User: The target is a type II toxin-antitoxin system HicA family toxin from Desulfosarcina.

Target sequence: MLSTKWFSPTVKPVRRCRSETLSSSNCPLRSSMSVKRRDLVRYMEQHDFYLLREGANHAIYTNGTKIIPVKRHRQFDRITANELCKQAGIKPKF

Starting nanobody, numbered sequentially: QVQLQESGGGLVQAGGSLRLSCAASGNIRSIKVMGWYRQAPGKEREFVAAITKNGETVYADSVKGRFTISRDNAKNTVYLQMNSLKPEDTAVYYCASFRRKYWGQGTQVTVSS

Backbone model:
């Protein structure tokens, strides 16, 4: 029985780049991956953000000057994560 | 050390207004975010509102649209304007800082029906 034709290789695209090693340099193909909430929050915390309070639908983070609501999802698409970084005034890297 | 001193509490009829003040003194350069909590008898202390150094604000859903937090950086004072007060707003209101948590002693607000 034909279930699926040439339909897609795995959803986790290849992370391998021209630099075959486990280097810290980022792969250009990372743009197709979702961003885990903990990685986004860790990046914000590296830039002096901390949890101000939990809300029903958001956790509220601040660096003392900006307030950034972060939805309670476990994952974000890359565009959403990078827009959050821009709102926070930190370099988008996702 | 930081000291926070609240004022402006009292008794008010439902639908009325009160304005609370919180003056900060001491080593206040470390204080960037200030705000308010409240505690009703027999309940846990709950968040009401906070304001950042640049005037950005966040509110609990239960007070949104009725309460307004503001800040006068020259006086190192934060205000809570409470409008359209309800009996369920009856509580001790505490001024607080964030990250380094400092608390005031609290001011009683009583809203009669």
């Amino acid at each position: 029985m034909l279930s699926t034709k040439w339909f897609s290789p795995t959803v986790k695209p290849v992370r391998r780049c021209r630099s075959e090693t486990l280097s810290s340099s980022n792969c250009p193909l990372r743009s197709s991956m979702s961003v885990k909430r903990r990685d986004l929050v860790r990046y914000m915390e590296q830039h002096d953000f901390y949890l101000l309070r939990e809300g029903a639908n958001h956790a509220i983070y601040t660096n003392g000057t900006k307030i950034i609501p972060v939805k309670r999802h476990r994952q974000f698409d890359r565009i959403t994560a990078n827009e959050l970084c821009k709102q926070a005034g930190i370099k988008p890297k996702f | 050390q930081v000291q926070l001193q609240e004022s402006g509490g009292g008794l008010v009829q439902a639908g009325g207004s009160l304005r609370l003040s919180c003056a900060a003194s001491g080593n206040i350069r470390s204080i960037k975010v200030m705000g308010w909590y409240r505690q009703a008898p027999g309940k846990e202390r709950e968040f009401v509102a906070a304001i950042t150094k640049n005037g950005e604000t966040v509110y609990a859903d239960s007070v949104k649209g009725r309460f307004t937090i503001s800040r006068d950086n020259a006086k190192n004072t934060v205000y809570l304007q409470m409008n359209s007060l309800k009996p369920e707003d009856t509580a001790v209101y505490y001024c607080a800082s964030f990250r380094r948590k400092y608390w005031g002693q609290g001011t009683q607000v009583t809203v009669s029906s």

Model: All structures and effects described here come from a prediction model and may not reflect real binding.

User: What does V33I do in the nanobody's CDR1?

Model: Computed binding goes down. V33 rests against the target's loop residue G64, and isoleucine keeps that contact while also reaching target T62. The extra touch brings no benefit, perhaps because there is little room for a larger side chain. The starting design stays as the template.

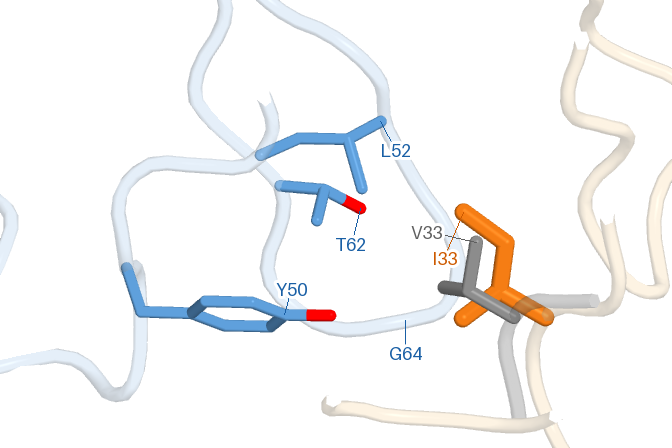
V33I near target Y50, L52, T62 and G64, with the old side chain in gray, the new one in orange and target residues in blue. Here and below, any dashes link polar atoms that lie close in one sampled model; the description keeps to bonds found in a majority of the models.

User: What about A50D in CDR2?

Model: Predicted affinity falls sharply. The binder's A50 only grazes target L52, and with aspartate the model cannot settle on a bound arrangement. A charge beside that leucine probably costs too much to strip of water.

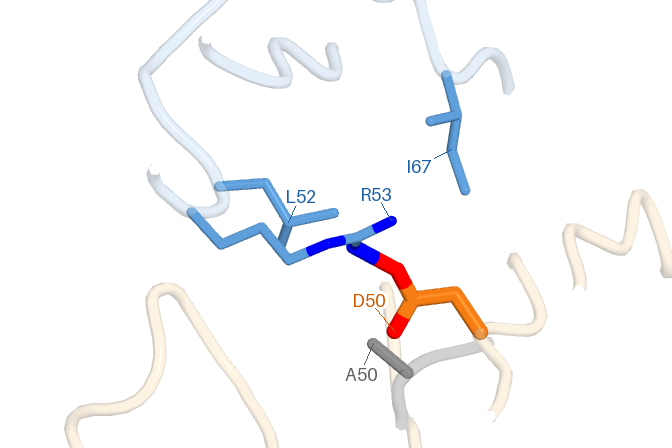
A50D with target L52, R53 and I67.

User: And E56R, also in CDR2?

Model: Predicted binding is essentially unchanged. E56 lies against target K66 and hydrogen bonds to the backbone of I67, whereas arginine only brushes T65 and I67. The binder's T52 also loses its bond to the target's T65 backbone, but binder N54 gains one and V58 meets target L52. These shifts may cancel out. The template keeps E56.

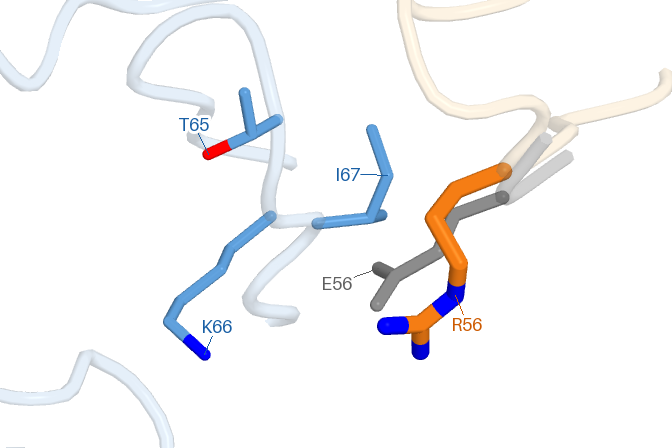
E56R with target T65, K66 and I67.

User: How does N54G fare in the same loop?

Model: It makes little difference to computed binding. N54 leans on target T65, while glycine has no lasting contact, so the asparagine side chain seems dispensable. The mutation is not kept.

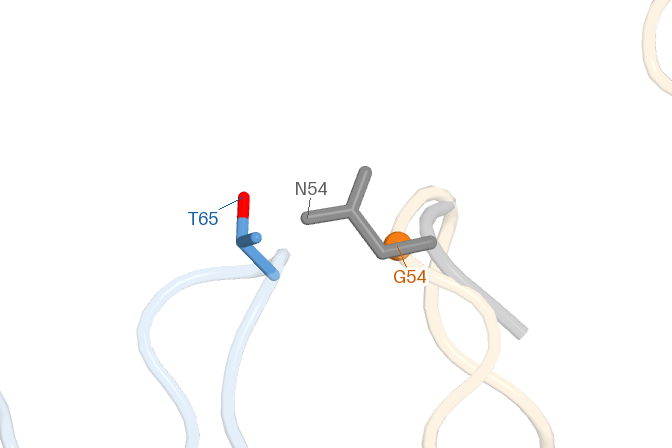
N54G with target T65.

User: What happens with R99A in CDR3?

Model: It is expected to hurt badly. R99 lies against target Y50, and the alanine mutant has no reliable placement on the target. Arginine's long chain and flat, charged tip suit an aromatic ring, and a methyl group probably cannot replace them.

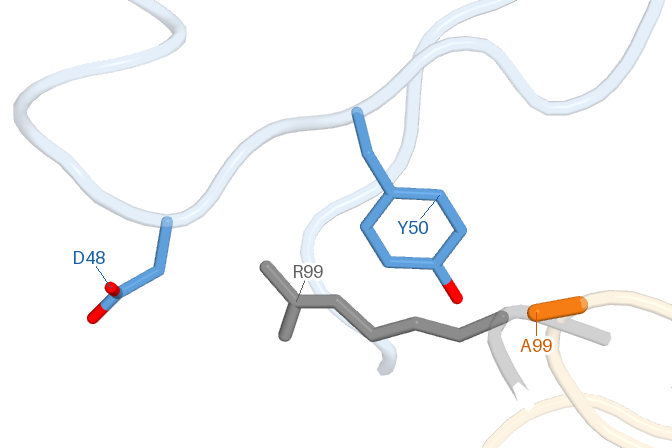
R99A with target D48 and Y50.

User: Suppose R29S in CDR1 is combined with V58D in CDR2?

Model: Predicted binding is improved, and this mutant becomes the template. Position 29 has no steady contact with either side chain. V58 sits against target I60 and I67, and aspartate keeps those contacts while adding a salt bridge to target R53. That charge pair is the likeliest explanation, although neither mutation is tested alone.

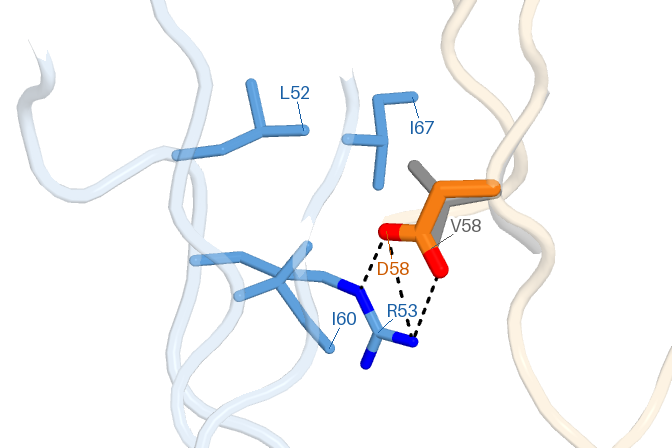
V58D with target L52, R53, I60 and I67.

User: What does D58R do to that template?

Model: Computed binding drops steeply, and the complex is no longer predicted with confidence. The mutation removes the acid that pairs with target R53 and puts a bulky positive group in its place. Repulsion, possibly with crowding near target I60 and I67, would explain the loss.

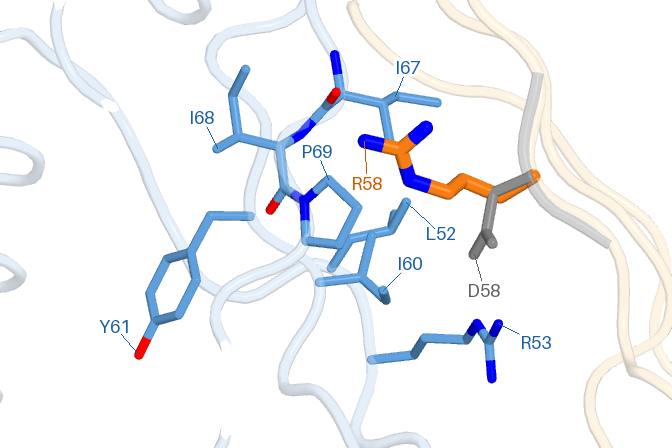
D58R laid onto the earlier design's pose, with target L52, R53, I60, Y61, I67, I68 and P69.

User: How about V33W in CDR1 with K53L in CDR2?

Model: The pair is predicted to impair binding severely. Where valine meets only target G64, tryptophan also reaches L52 and Y50, hydrogen bonding to the latter. L53 retains the lysine's backbone bond to target G64. Elsewhere, binder E56 loses its side-on contact with target I67, D58 parts from I60, and F98 parts from L52. The big ring may wedge the surfaces apart, but the two mutations' effects cannot be separated.

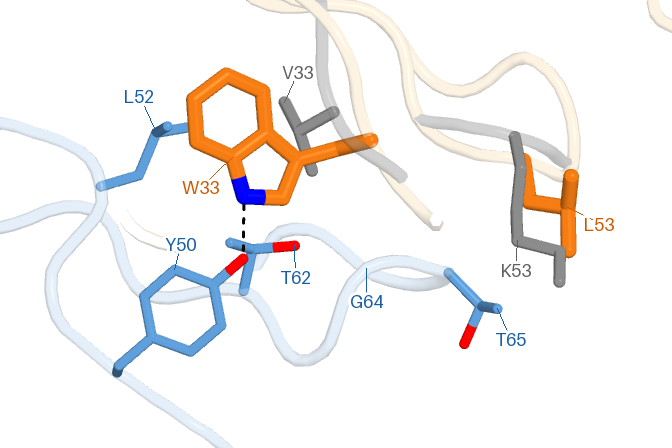
V33W and K53L with target Y50, L52, T62, G64 and T65.

User: And V33R alone?

Model: Predicted affinity falls a long way. A compact valine against target G64 gives way to a long, charged side chain, and the model finds no dependable way to dock the mutant. Every larger residue tried here accompanies a loss, which suggests a tight space. V33 stays.

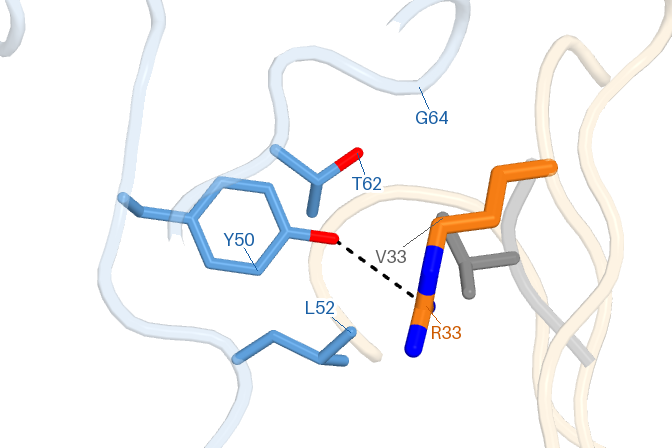
V33R with target Y50, L52, T62 and G64.

User: What comes of Y59A in CDR2 together with R99T in CDR3?

Model: Predicted binding is reduced, so neither is kept. A59 preserves the tyrosine's backbone hydrogen bond to target R53, and T99 still touches target Y50, so the contacts offer no clear explanation. Threonine may cover the ring less well than arginine, but removing the binder's tyrosine could also matter.

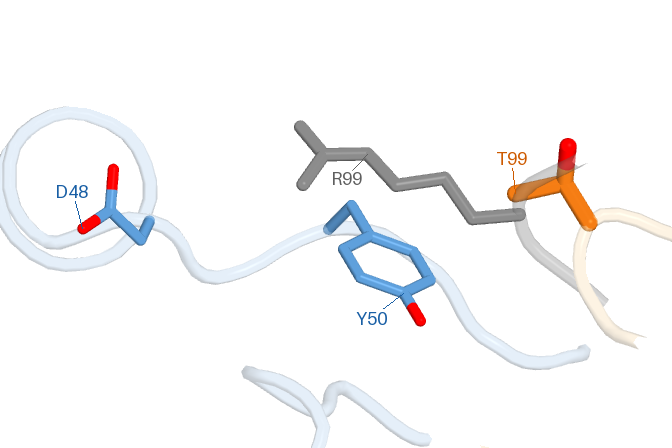
R99T with target D48 and Y50.

User: What if CDR2 takes both E56P and D58Y?

Model: Computed binding goes down heavily. Proline still touches target I67 but loses the glutamate's hydrogen bond there and its contact with K66. Y58 stays against target I60 and I67, trading the salt bridge with R53 for a hydrogen bond and close contact. Binder T52 and Y59 also lose their bonds to the target's T65 and R53, respectively. A distorted loop, the missing charge pair or both could be responsible.

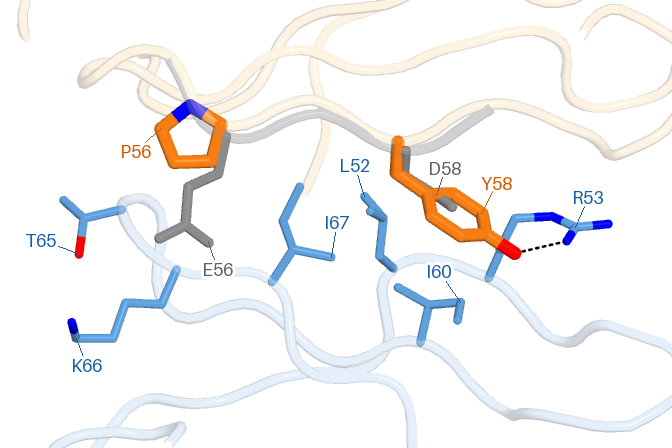
E56P and D58Y with target L52, R53, I60, T65, K66 and I67.

User: What is the effect of E56D?

Model: Predicted affinity holds about level. Like glutamate, aspartate lies against target K66 and I67 and hydrogen bonds to the I67 backbone. The shorter acid appears to do the same job, and the template retains E56.

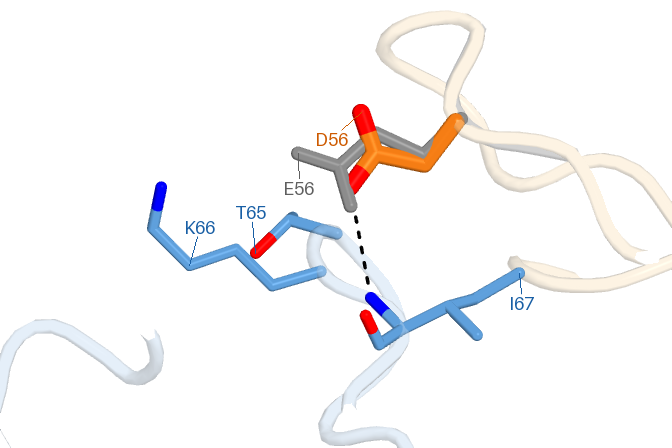
E56D with target T65, K66 and I67.

User: And K53I in CDR2?

Model: It is expected to help, and it joins the template. Both lysine and isoleucine make a backbone-to-backbone hydrogen bond with target G64, so the contacts do not explain the gain. A branched side chain might steady the loop, or shedding a positive charge might suit this basic target.

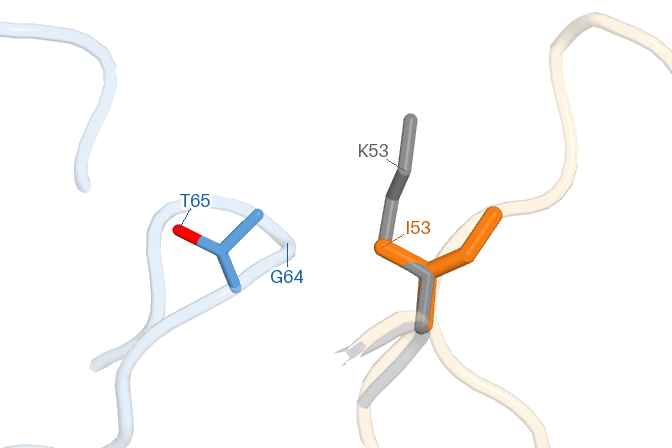
K53I with target G64 and T65.

User: What does Y59F change?

Model: Computed binding hardly moves. Phenylalanine keeps the backbone hydrogen bond to target R53, although neighboring binder D58 slips away from target I60. The tyrosine's hydroxyl seems unimportant, as fits a residue that engages through its main chain. Y59 remains.

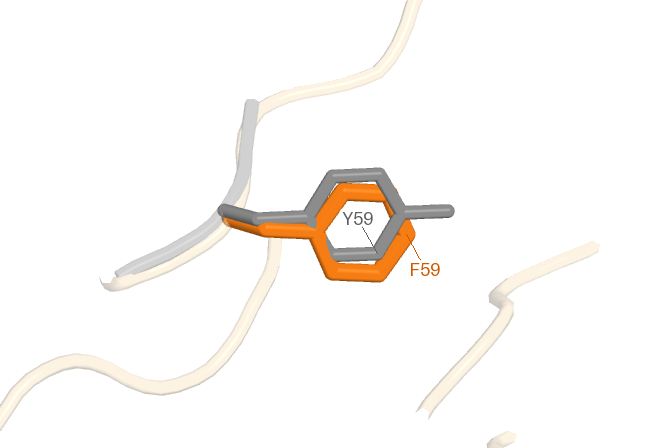
Y59F, with no target residue close enough to be drawn.

User: How does N54A turn out?

Model: Predicted affinity rises, making this mutant the template. In the preceding template, N54 touches target T65 and hydrogen bonds to its backbone, while alanine keeps only the touch. A methyl group may offer contact that glycine lacks without the cost of desolvating an amide. That is tentative, since the glycine mutant comes from a different template.

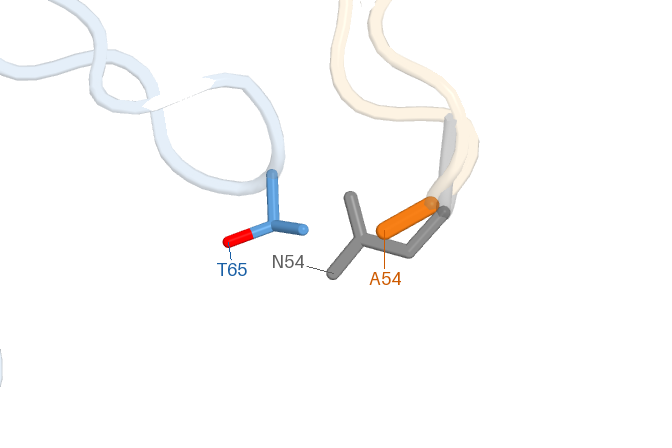
N54A with target T65.

User: What about E56L?

Model: This one is predicted to impair binding and is set aside. Leucine still meets target K66 and I67 but lacks the hydrogen bond to the I67 backbone. Arginine also gives up that bond with little effect, so a preference for polar side chains fits better than a need for the bond itself.

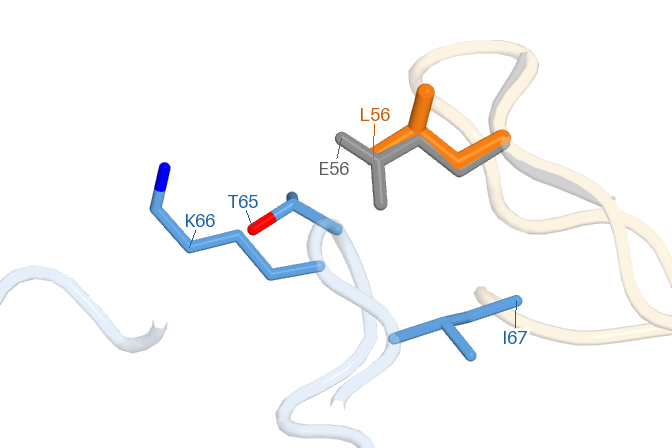
E56L with target T65, K66 and I67.

User: And F98Y in CDR3?

Model: Computed binding goes down, so F98 stays. Both rings rest on target L52, leaving no changed contact to account for the result. The added hydroxyl may sit poorly in a nonpolar spot where it gains no partner on the target.

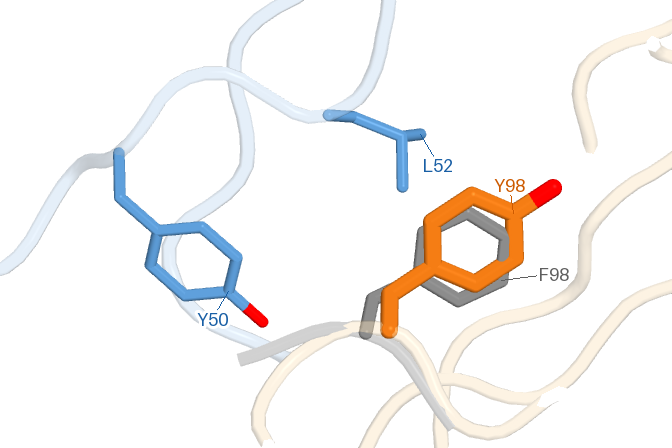
F98Y with target Y50 and L52.

User: What does T52S do in CDR2?

Model: Predicted binding stays much the same, and the template keeps T52. Serine preserves the hydrogen bond to the target's T65 backbone and the contacts with T65 and I67, but loses touch with G64. Meanwhile, binder V33 reaches target T62 and E56 forms a salt bridge with K66, which may compensate for the missing methyl group.

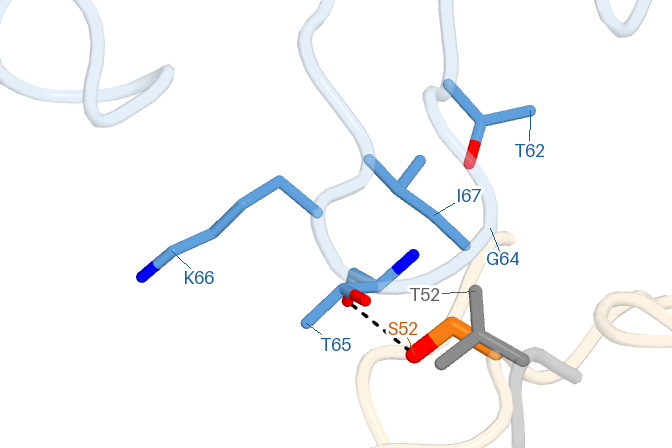
T52S with target T62, G64, T65, K66 and I67.

User: Which design is best overall?

Model: It is the template carrying R29S, K53I, N54A and V58D. Its predicted binding is far better than that of the starting nanobody, and its interface is modelled with confidence.

Final sequence: QVQLQESGGGLVQAGGSLRLSCAASGNISSIKVMGWYRQAPGKEREFVAAITIAGETDYADSVKGRFTISRDNAKNTVYLQMNSLKPEDTAVYYCASFRRKYWGQGTQVTVSS

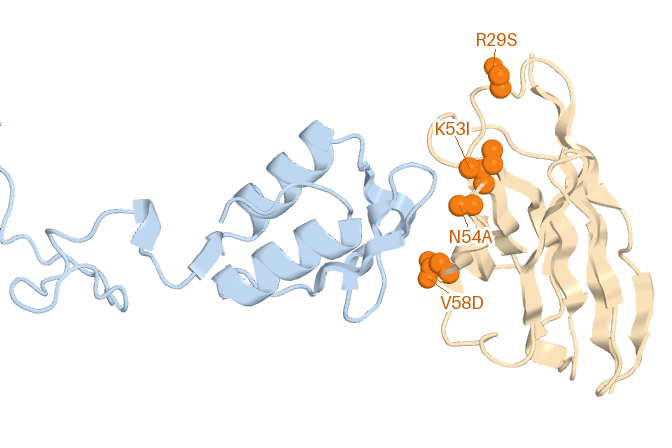
The whole final complex, with the target in pale blue, the binder in pale orange and the side chains that differ from the start as orange spheres.

User: What does this target want from a binder?

Model: The predictions favor a CDR2 that follows the target from G64 to I67, held by hydrogen bonds to its backbone from binder positions 52, 53 and 56. Position 52 suits a small hydroxyl-bearing residue, 53 does better with isoleucine than lysine, and 54 favors alanine. Position 56 accepts either acid, or even arginine. At 58, the favored designs place aspartate against target I60 and I67, where it pairs with R53. That target arginine also meets framework F47 and the backbone of binder residue 59, where tyrosine and phenylalanine serve about equally.

In CDR3, the predictions favor phenylalanine at 98 against target L52 and arginine at 99 against target Y50. In CDR1, K32 and a compact V33 rest on target G64. They argue against enlarging binder position 33 or introducing aspartate at 50, leucine at 56, arginine at 58, tyrosine at 98 or alanine at 99. Proline at 56 with tyrosine at 58 is also a combination to avoid.